The surface covered by the binder was a charged helix with an exposed phenylalanine, together with the loops beside it, on a NUDIX hydrolase domain-containing protein from Sinorhizobium. The binder was an antibody Fv, with its heavy chain (HC) and light chain (LC) each numbered sequentially.

Target sequence: MSPDAQKVLIYATWRGSLLVFDEPDFPEIELQVPGGTIEPGESPEGAARREFFEETGLTLPDTATQFATRDFRYGKGDREICHRRHYFHVALEGEQRQT

Starting binder: VH: DVQLQESGPSLVKPSQTLSLTCSVTGDSVSKHTWSWIRKFPGNRLEYMGYVSPPGITYYNPSLKSRISITRDTSKNQYYLDLNSVTTEDTATYYCANQPFGYWGQGTLVTVSA VL: DIVLTQSPATLSVTPGNSVSLSCRASQSIDTLLHWYQQKSHESPRLLIKYASRRESGIPSRFSGSGSGTDFTLSINSVETEDFGMYFCQQVYRYPITFGGGTKLEIK

Structure prediction before any mutation:
Amino acid sequence: MSPDAQKVLIYATWRGSLLVFDEPDFPEIELQVPGGTIEPGESPEGAARREFFEETGLTLPDTATQFATRDFRYGKGDREICHRRHYFHVALEGEQRQT
Amino acid sequence: DVQLQESGPSLVKPSQTLSLTCSVTGDSVSKHTWSWIRKFPGNRLEYMGYVSPPGITYYNPSLKSRISITRDTSKNQYYLDLNSVTTEDTATYYCANQPFGYWGQGTLVTVSA
Amino acid sequence: DIVLTQSPATLSVTPGNSVSLSCRASQSIDTLLHWYQQKSHESPRLLIKYASRRESGIPSRFSGSGSGTDFTLSINSVETEDFGMYFCQQVYRYPITFGGGTKLEIK
Repeated sequence: MSPDAQKVLIYATWRGSLLVFDEPDFPEIELQVPGGTIEPGESPEGAARREFFEETGLTLPDTATQFATRDFRYGKGDREICHRRHYFHVALEGEQRQT
Repeated sequence: DVQLQESGPSLVKPSQTLSLTCSVTGDSVSKHTWSWIRKFPGNRLEYMGYVSPPGITYYNPSLKSRISITRDTSKNQYYLDLNSVTTEDTATYYCANQPFGYWGQGTLVTVSA
Repeated sequence: DIVLTQSPATLSVTPGNSVSLSCRASQSIDTLLHWYQQKSHESPRLLIKYASRRESGIPSRFSGSGSGTDFTLSINSVETEDFGMYFCQQVYRYPITFGGGTKLEIK
């Protein structure tokens, strides 16, 4: 089965809190985790690293693990779209430092 | 319209602490990941570390416990402290956002007796 | 640490000609490689991010390609303002590392 697109989603936690951000073009939409489309030539892990860096400014730690892959199907017009989603989790291990 | 500017001493004696300030305008220090990078004589670049919006820090293991990166959101500044410097720490020091679209002009710091 | 090896160390070119600069990573970094230009007495300028995505405001004569371990920055029809140092940078894992640079100079 070949999906129409493959996506990564990264669930990063720090001190038990989930790292999320707003969708800037649709402010009424709920908070989202870092993620995006796997590009040609990328592995799911590589795409996760790229999307995480692009959206947070942080590199994805080597301790990050993929914990699920799920096909998400929905209708668009008169055809069905299939997105394969790769889910990653990582606990971030920094400390806040302020003056 | 984001601008970064390094400031601090241009000469530091061996064994002392090198302390630099990055002043940020056009954006908030509390909203992004901010880093320090240095360039040695001979054009070798070294990533030193970052501080991020939740206050998470990272320090290059090559610098071990000598480095500290902190921020002051009320002044919109972040800082580099590098302890126990030697002549090998002579470099041009840059502040930058991460993912590195904006860089300061750089400040040359010479470590000499 | 991930080592980035840039070649050649120096590249002499007549304006109007095209050049390619190489960056080789010591392990796969997927596409997580950036390219910078640095002219004398200036800070680095981001040209290409994620191997092939040109930064806003960068002329179209600059392009990047590659994935895994082998990456190329191409400059089509070099202009006089293009002379200076070029660095690659991996953002795959910490510590973030840079290549040793390629000097682009007038022939």

Every structure and binding outcome described here came from a model, and none was measured. Each round made replacements in the best design so far, called the template, and was judged against it. At the outset, the LC lay along the target's helix from G46 to E54, both chains met at F53, and the HC reached toward L58 and W14.

Round 1 combined LC D30E and LC T31Q, and this form was predicted to perform on a par with the template. LC E30 kept the hydrogen bond to the target's G46 backbone and added one to S43. LC Q31 still bonded to E42 and also reached G46. LC Y50, however, lost its bond to the E54 backbone, perhaps offsetting these additions. The template stayed unchanged.

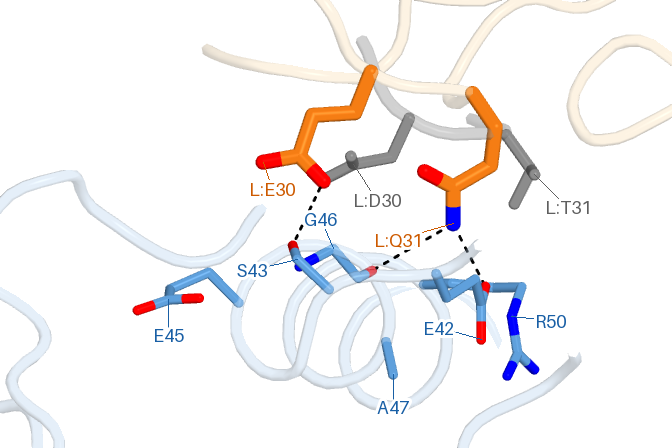
LC D30E and T31Q near target E42, S43 and G46, with old side chains gray, new ones orange and target residues blue. Dashes in these pictures mark polar contacts in a single prediction; only those that persist from model to model count as bonds in the text.

In round 2, HC Q98E produced a large loss in predicted binding. The glutamine had rested against the target's F53 and G57 and hydrogen-bonded to the G57 backbone. The variant could not be placed reliably, but glutamate lacks the amide's hydrogen-bond donor, and its charge may have been unwelcome here.

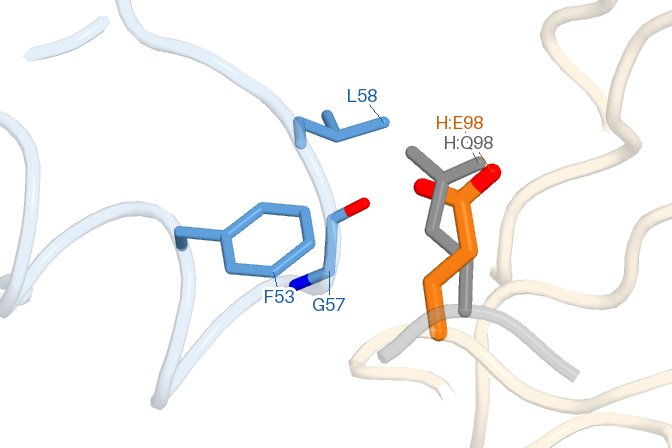
HC Q98E beside target F53, G57 and L58.

For round 3, the model suggested that LC Y92Q left affinity about where it was. The tyrosine had lain against the target's R49 and bonded to it through its backbone, whereas glutamine only grazed R49 and T59. HC Q98 also lost touch with F53. These contacts seemed dispensable, though the replacement was not kept.

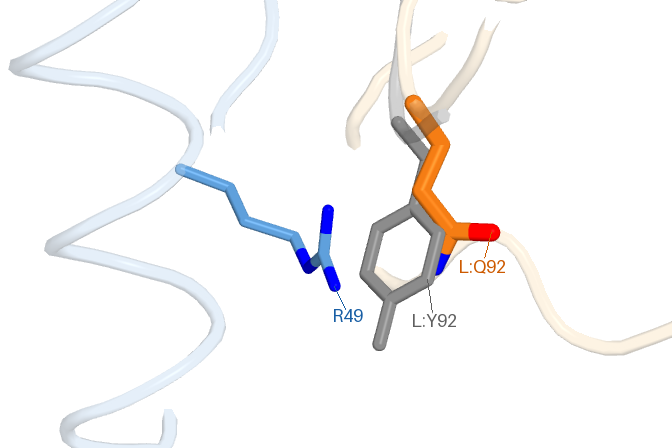
LC Y92Q beside target R49.

Round 4 paired HC P54A with LC R93Q, and the resulting form performed far worse than the template in the prediction. The proline had touched the target's W14, and the arginine had made a salt bridge with D62. Losing either could have mattered, and no dependable structure emerged to separate them.

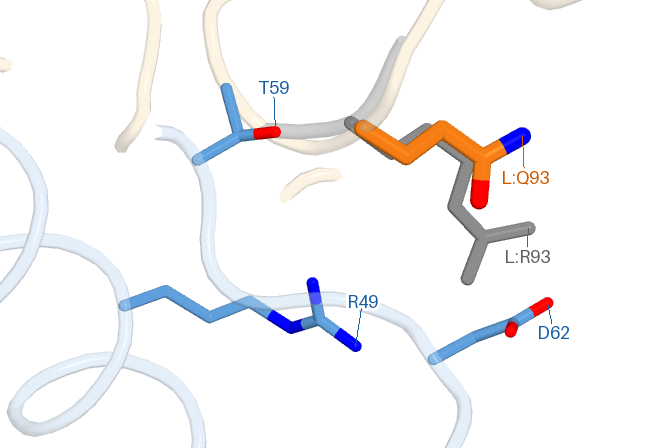
LC R93Q with target R49, T59 and D62.

Introduced in round 5, LC T31N produced a loss in computed binding. Threonine had hydrogen-bonded to the target's E42, and the new arrangement was uncertain. Since glutamine had kept that bond in round 1, alongside another replacement, the shorter asparagine may have presented its amide at an awkward distance.

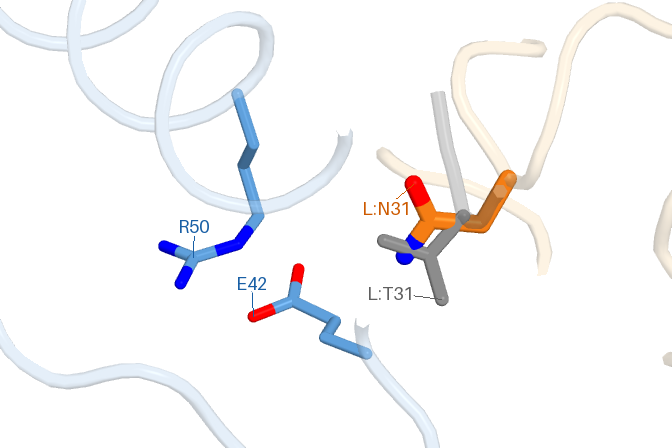
LC T31N near target E42 and R50.

The model indicated that LC Y50G, in round 6, left affinity far lower than before. The tyrosine had spanned the target's R50, F53 and E54 and bonded to the E54 backbone. With glycine, no convincing complex formed, probably because a broad contact with the helix had been stripped away.

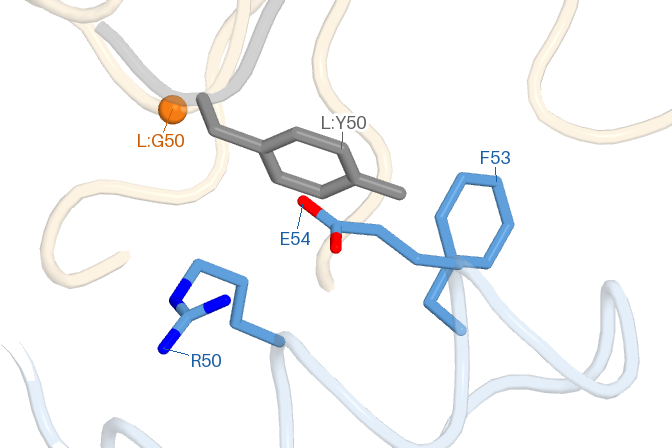
LC Y50G facing target R50, F53 and E54.

In round 7, the HC S52W form was predicted to perform better than the template. Serine had scarcely reached the target's L58, while tryptophan settled against both L58 and L92. The large indole likely covered nonpolar surface that the small hydroxyl side chain had left open. This design became the template.

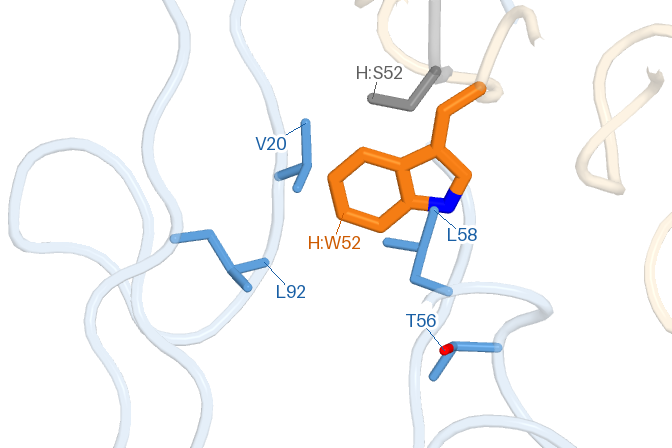
HC S52W among target V20, T56, L58 and L92.

Round 8 introduced HC F100D and LC R53K, which together produced no net change in predicted binding. HC F100 had touched the target's F53, but aspartate found no lasting partner. LC K53 gained a salt bridge to E39 while remaining, like the arginine, near the positive R50. HC W52 picked up T56, HC P99 picked up E54, and LC Y50 lost its backbone bond to E54. Gains and losses may have cancelled, and neither replacement was retained.

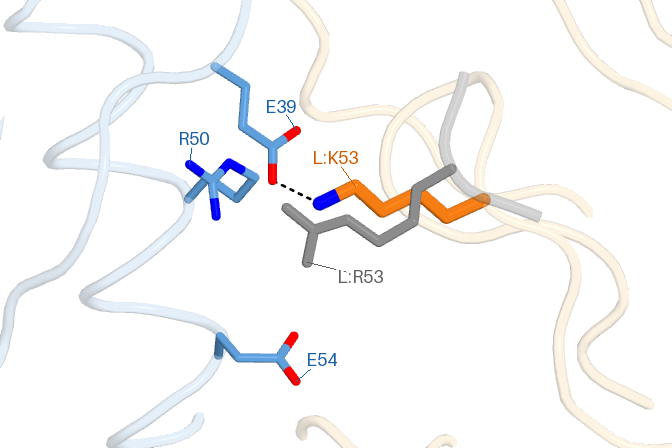
LC R53K with target E39, R50 and E54.

In round 9, the model suggested that HC Q98K with LC Y50F left affinity essentially unchanged. Lysine gave up the glutamine's contacts with the target's F53 and G57, while phenylalanine still covered R50, F53 and E54 without the hydrogen bond. The binder shifted, bringing new bonds from HC W52 to T56 and from the LC V91 backbone to T59. The glutamine was therefore replaceable in this setting, which pointed to negative charge as the likelier trouble in round 2. The template stood.

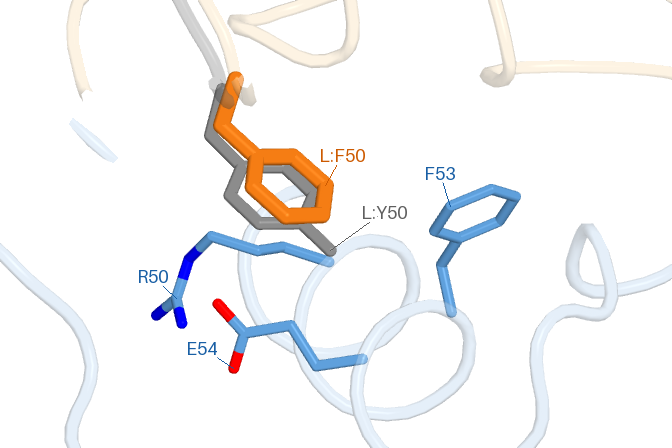
LC Y50F against target R50, F53 and E54.

The HC S30R form of round 10 was computed to perform on a par with the template and was set aside. Neither serine nor arginine engaged the target consistently, so the added charge apparently had nothing to act on.

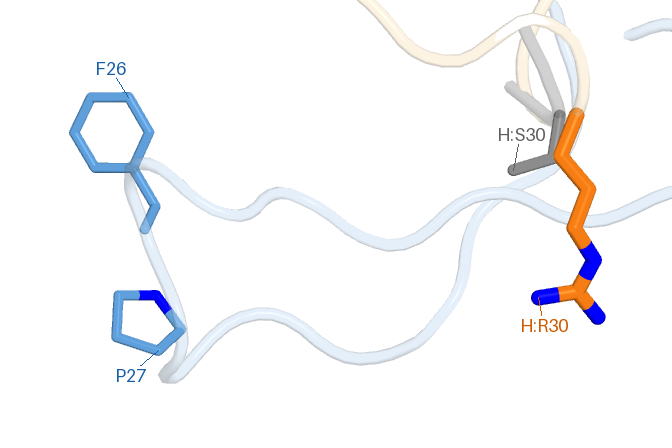
HC S30R with target F26 and P27.

In round 11, HC Y50K produced a large loss in modelled binding. The tyrosine had leaned on the target's L58, and the lysine variant found no trustworthy position. Trading an aromatic ring for a charge next to a leucine probably cost packing and left the charge poorly solvated.

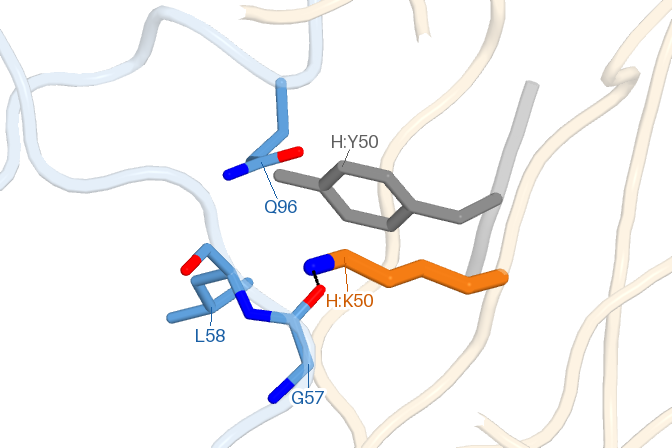
HC Y50K near target G57, L58 and Q96.

Round 12 tried LC Y50F alone, and the model put affinity about where it had been. The ring kept its hold on the target's R50, F53 and E54, though the bond to the E54 backbone disappeared. Elsewhere, HC W52 bonded to T56 and LC R93 approached the like-charged R49. Set beside the glycine result, this implied that the ring mattered more than its hydroxyl. Tyrosine remained in the template.

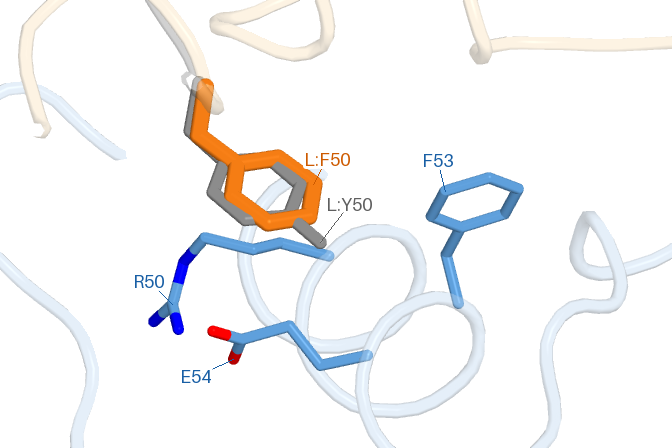
LC Y50F alongside target R50, F53 and E54.

In round 13, the HC P54T form was expected to perform much like the template and was not adopted. In this template the proline had no persistent target contact, and threonine made none either. That tolerance cast some suspicion on LC R93Q in round 4, although both the substitute at HC 54 and the template had differed there.

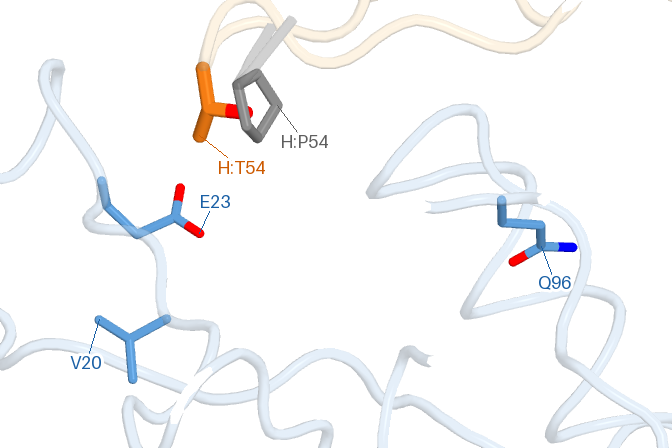
HC P54T with target V20, E23 and Q96.

Introduced in round 14, HC I56M produced a gain in predicted binding. Isoleucine had touched only the target's W14, whereas methionine extended across W14, L58, L92, E93 and G94. Its longer, unbranched chain seemed to fit this largely nonpolar patch better. HC W52 now met W14 as well, and LC K49 and LC Y50 made polar contacts with E54. The design became the new template.

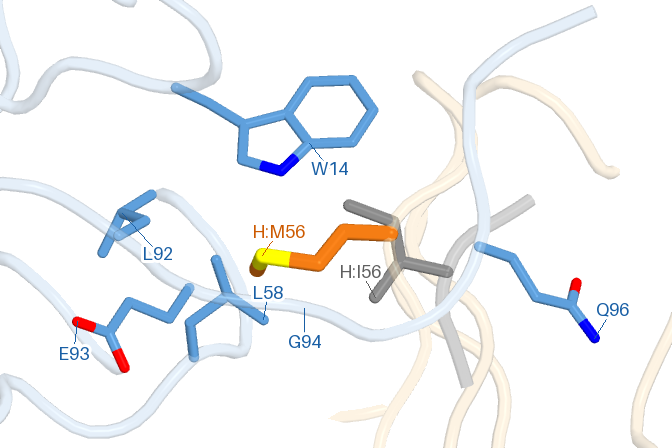
HC I56M among target W14, L58, L92, E93 and G94.

For round 15, the model suggested that LC D30E with LC Y94D left affinity higher than before. LC E30 stayed against the target's G46 and reached S43 with a hydrogen bond, despite nearing the negative E45. LC D94 kept the tyrosine's packing on T59 but bonded to its side chain instead of its backbone, and LC I96 also met T59. Both carboxylates plausibly suited their hydroxyl partners. Neither could be credited alone, especially as LC D30E had been part of the neutral pair in round 1. Both entered the template.

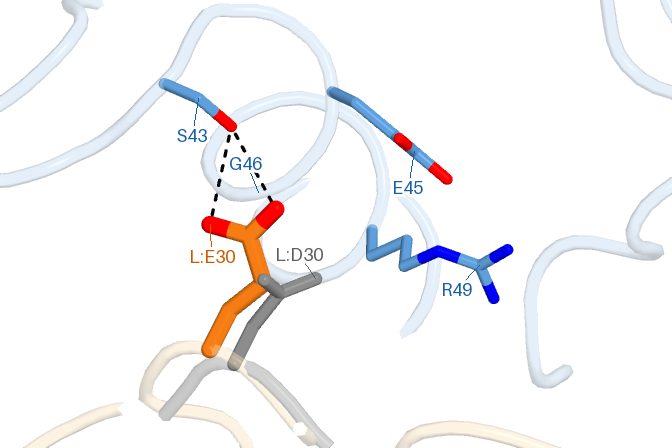
LC D30E with target S43, E45, G46 and R49.

Round 16 joined HC T33E with HC Y59L, a form predicted to perform far worse than the template. Glutamate lay against the target's G57 and L58 but lost the threonine's bond to the T56 backbone, while HC 59 stayed out of regular contact either way. HC W52 moved from W14 and L92 toward T56, and HC M56 lost L58. A charge beside the nonpolar patch may have disturbed its packing, though an indirect effect of HC Y59L could not be excluded. Both were discarded.

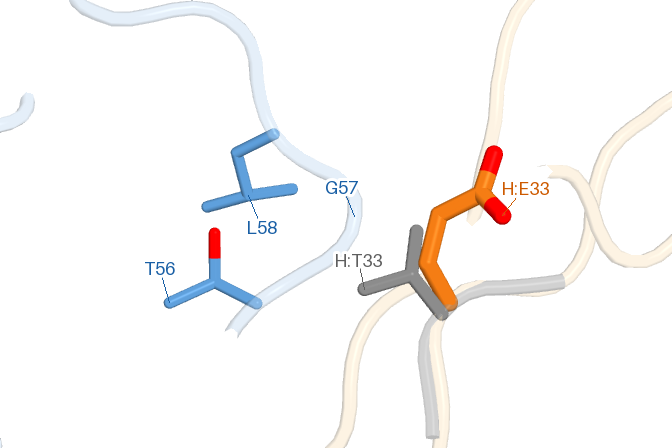
HC T33E beside target T56, G57 and L58.

The best design overall was that of round 15, carrying HC S52W, HC I56M, LC D30E and LC Y94D. Its predicted binding was far better than that of the starting antibody, and its interface was modelled with moderate confidence.

Final binder: VH: DVQLQESGPSLVKPSQTLSLTCSVTGDSVSKHTWSWIRKFPGNRLEYMGYVWPPGMTYYNPSLKSRISITRDTSKNQYYLDLNSVTTEDTATYYCANQPFGYWGQGTLVTVSA VL: DIVLTQSPATLSVTPGNSVSLSCRASQSIETLLHWYQQKSHESPRLLIKYASRRESGIPSRFSGSGSGTDFTLSINSVETEDFGMYFCQQVYRDPITFGGGTKLEIK

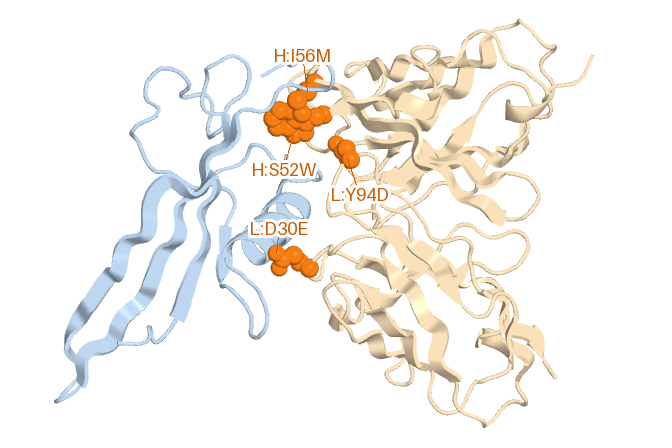
The final complex, with the target pale blue, the binder pale orange and the side chains that differ from the start as orange spheres.

The predictions favored large, nonpolar side chains over the target's W14, L19, L58 and L92, supplied by HC W52 and HC M56, with HC Y50 on L58. They favored an aromatic ring at LC 50, either tyrosine or phenylalanine, across the target's R50, F53 and E54. Around these contacts, the preferred design used LC E30 and LC D94 to accept hydrogen bonds from S43 and T59, and retained HC T33 and HC Q98 on the T56 and G57 backbone and LC R93 opposite D62. The replacements to avoid were glycine at LC 50, lysine at HC 50, glutamate at HC 98 and asparagine at LC 31, along with the pairs HC P54A with LC R93Q and HC T33E with HC Y59L.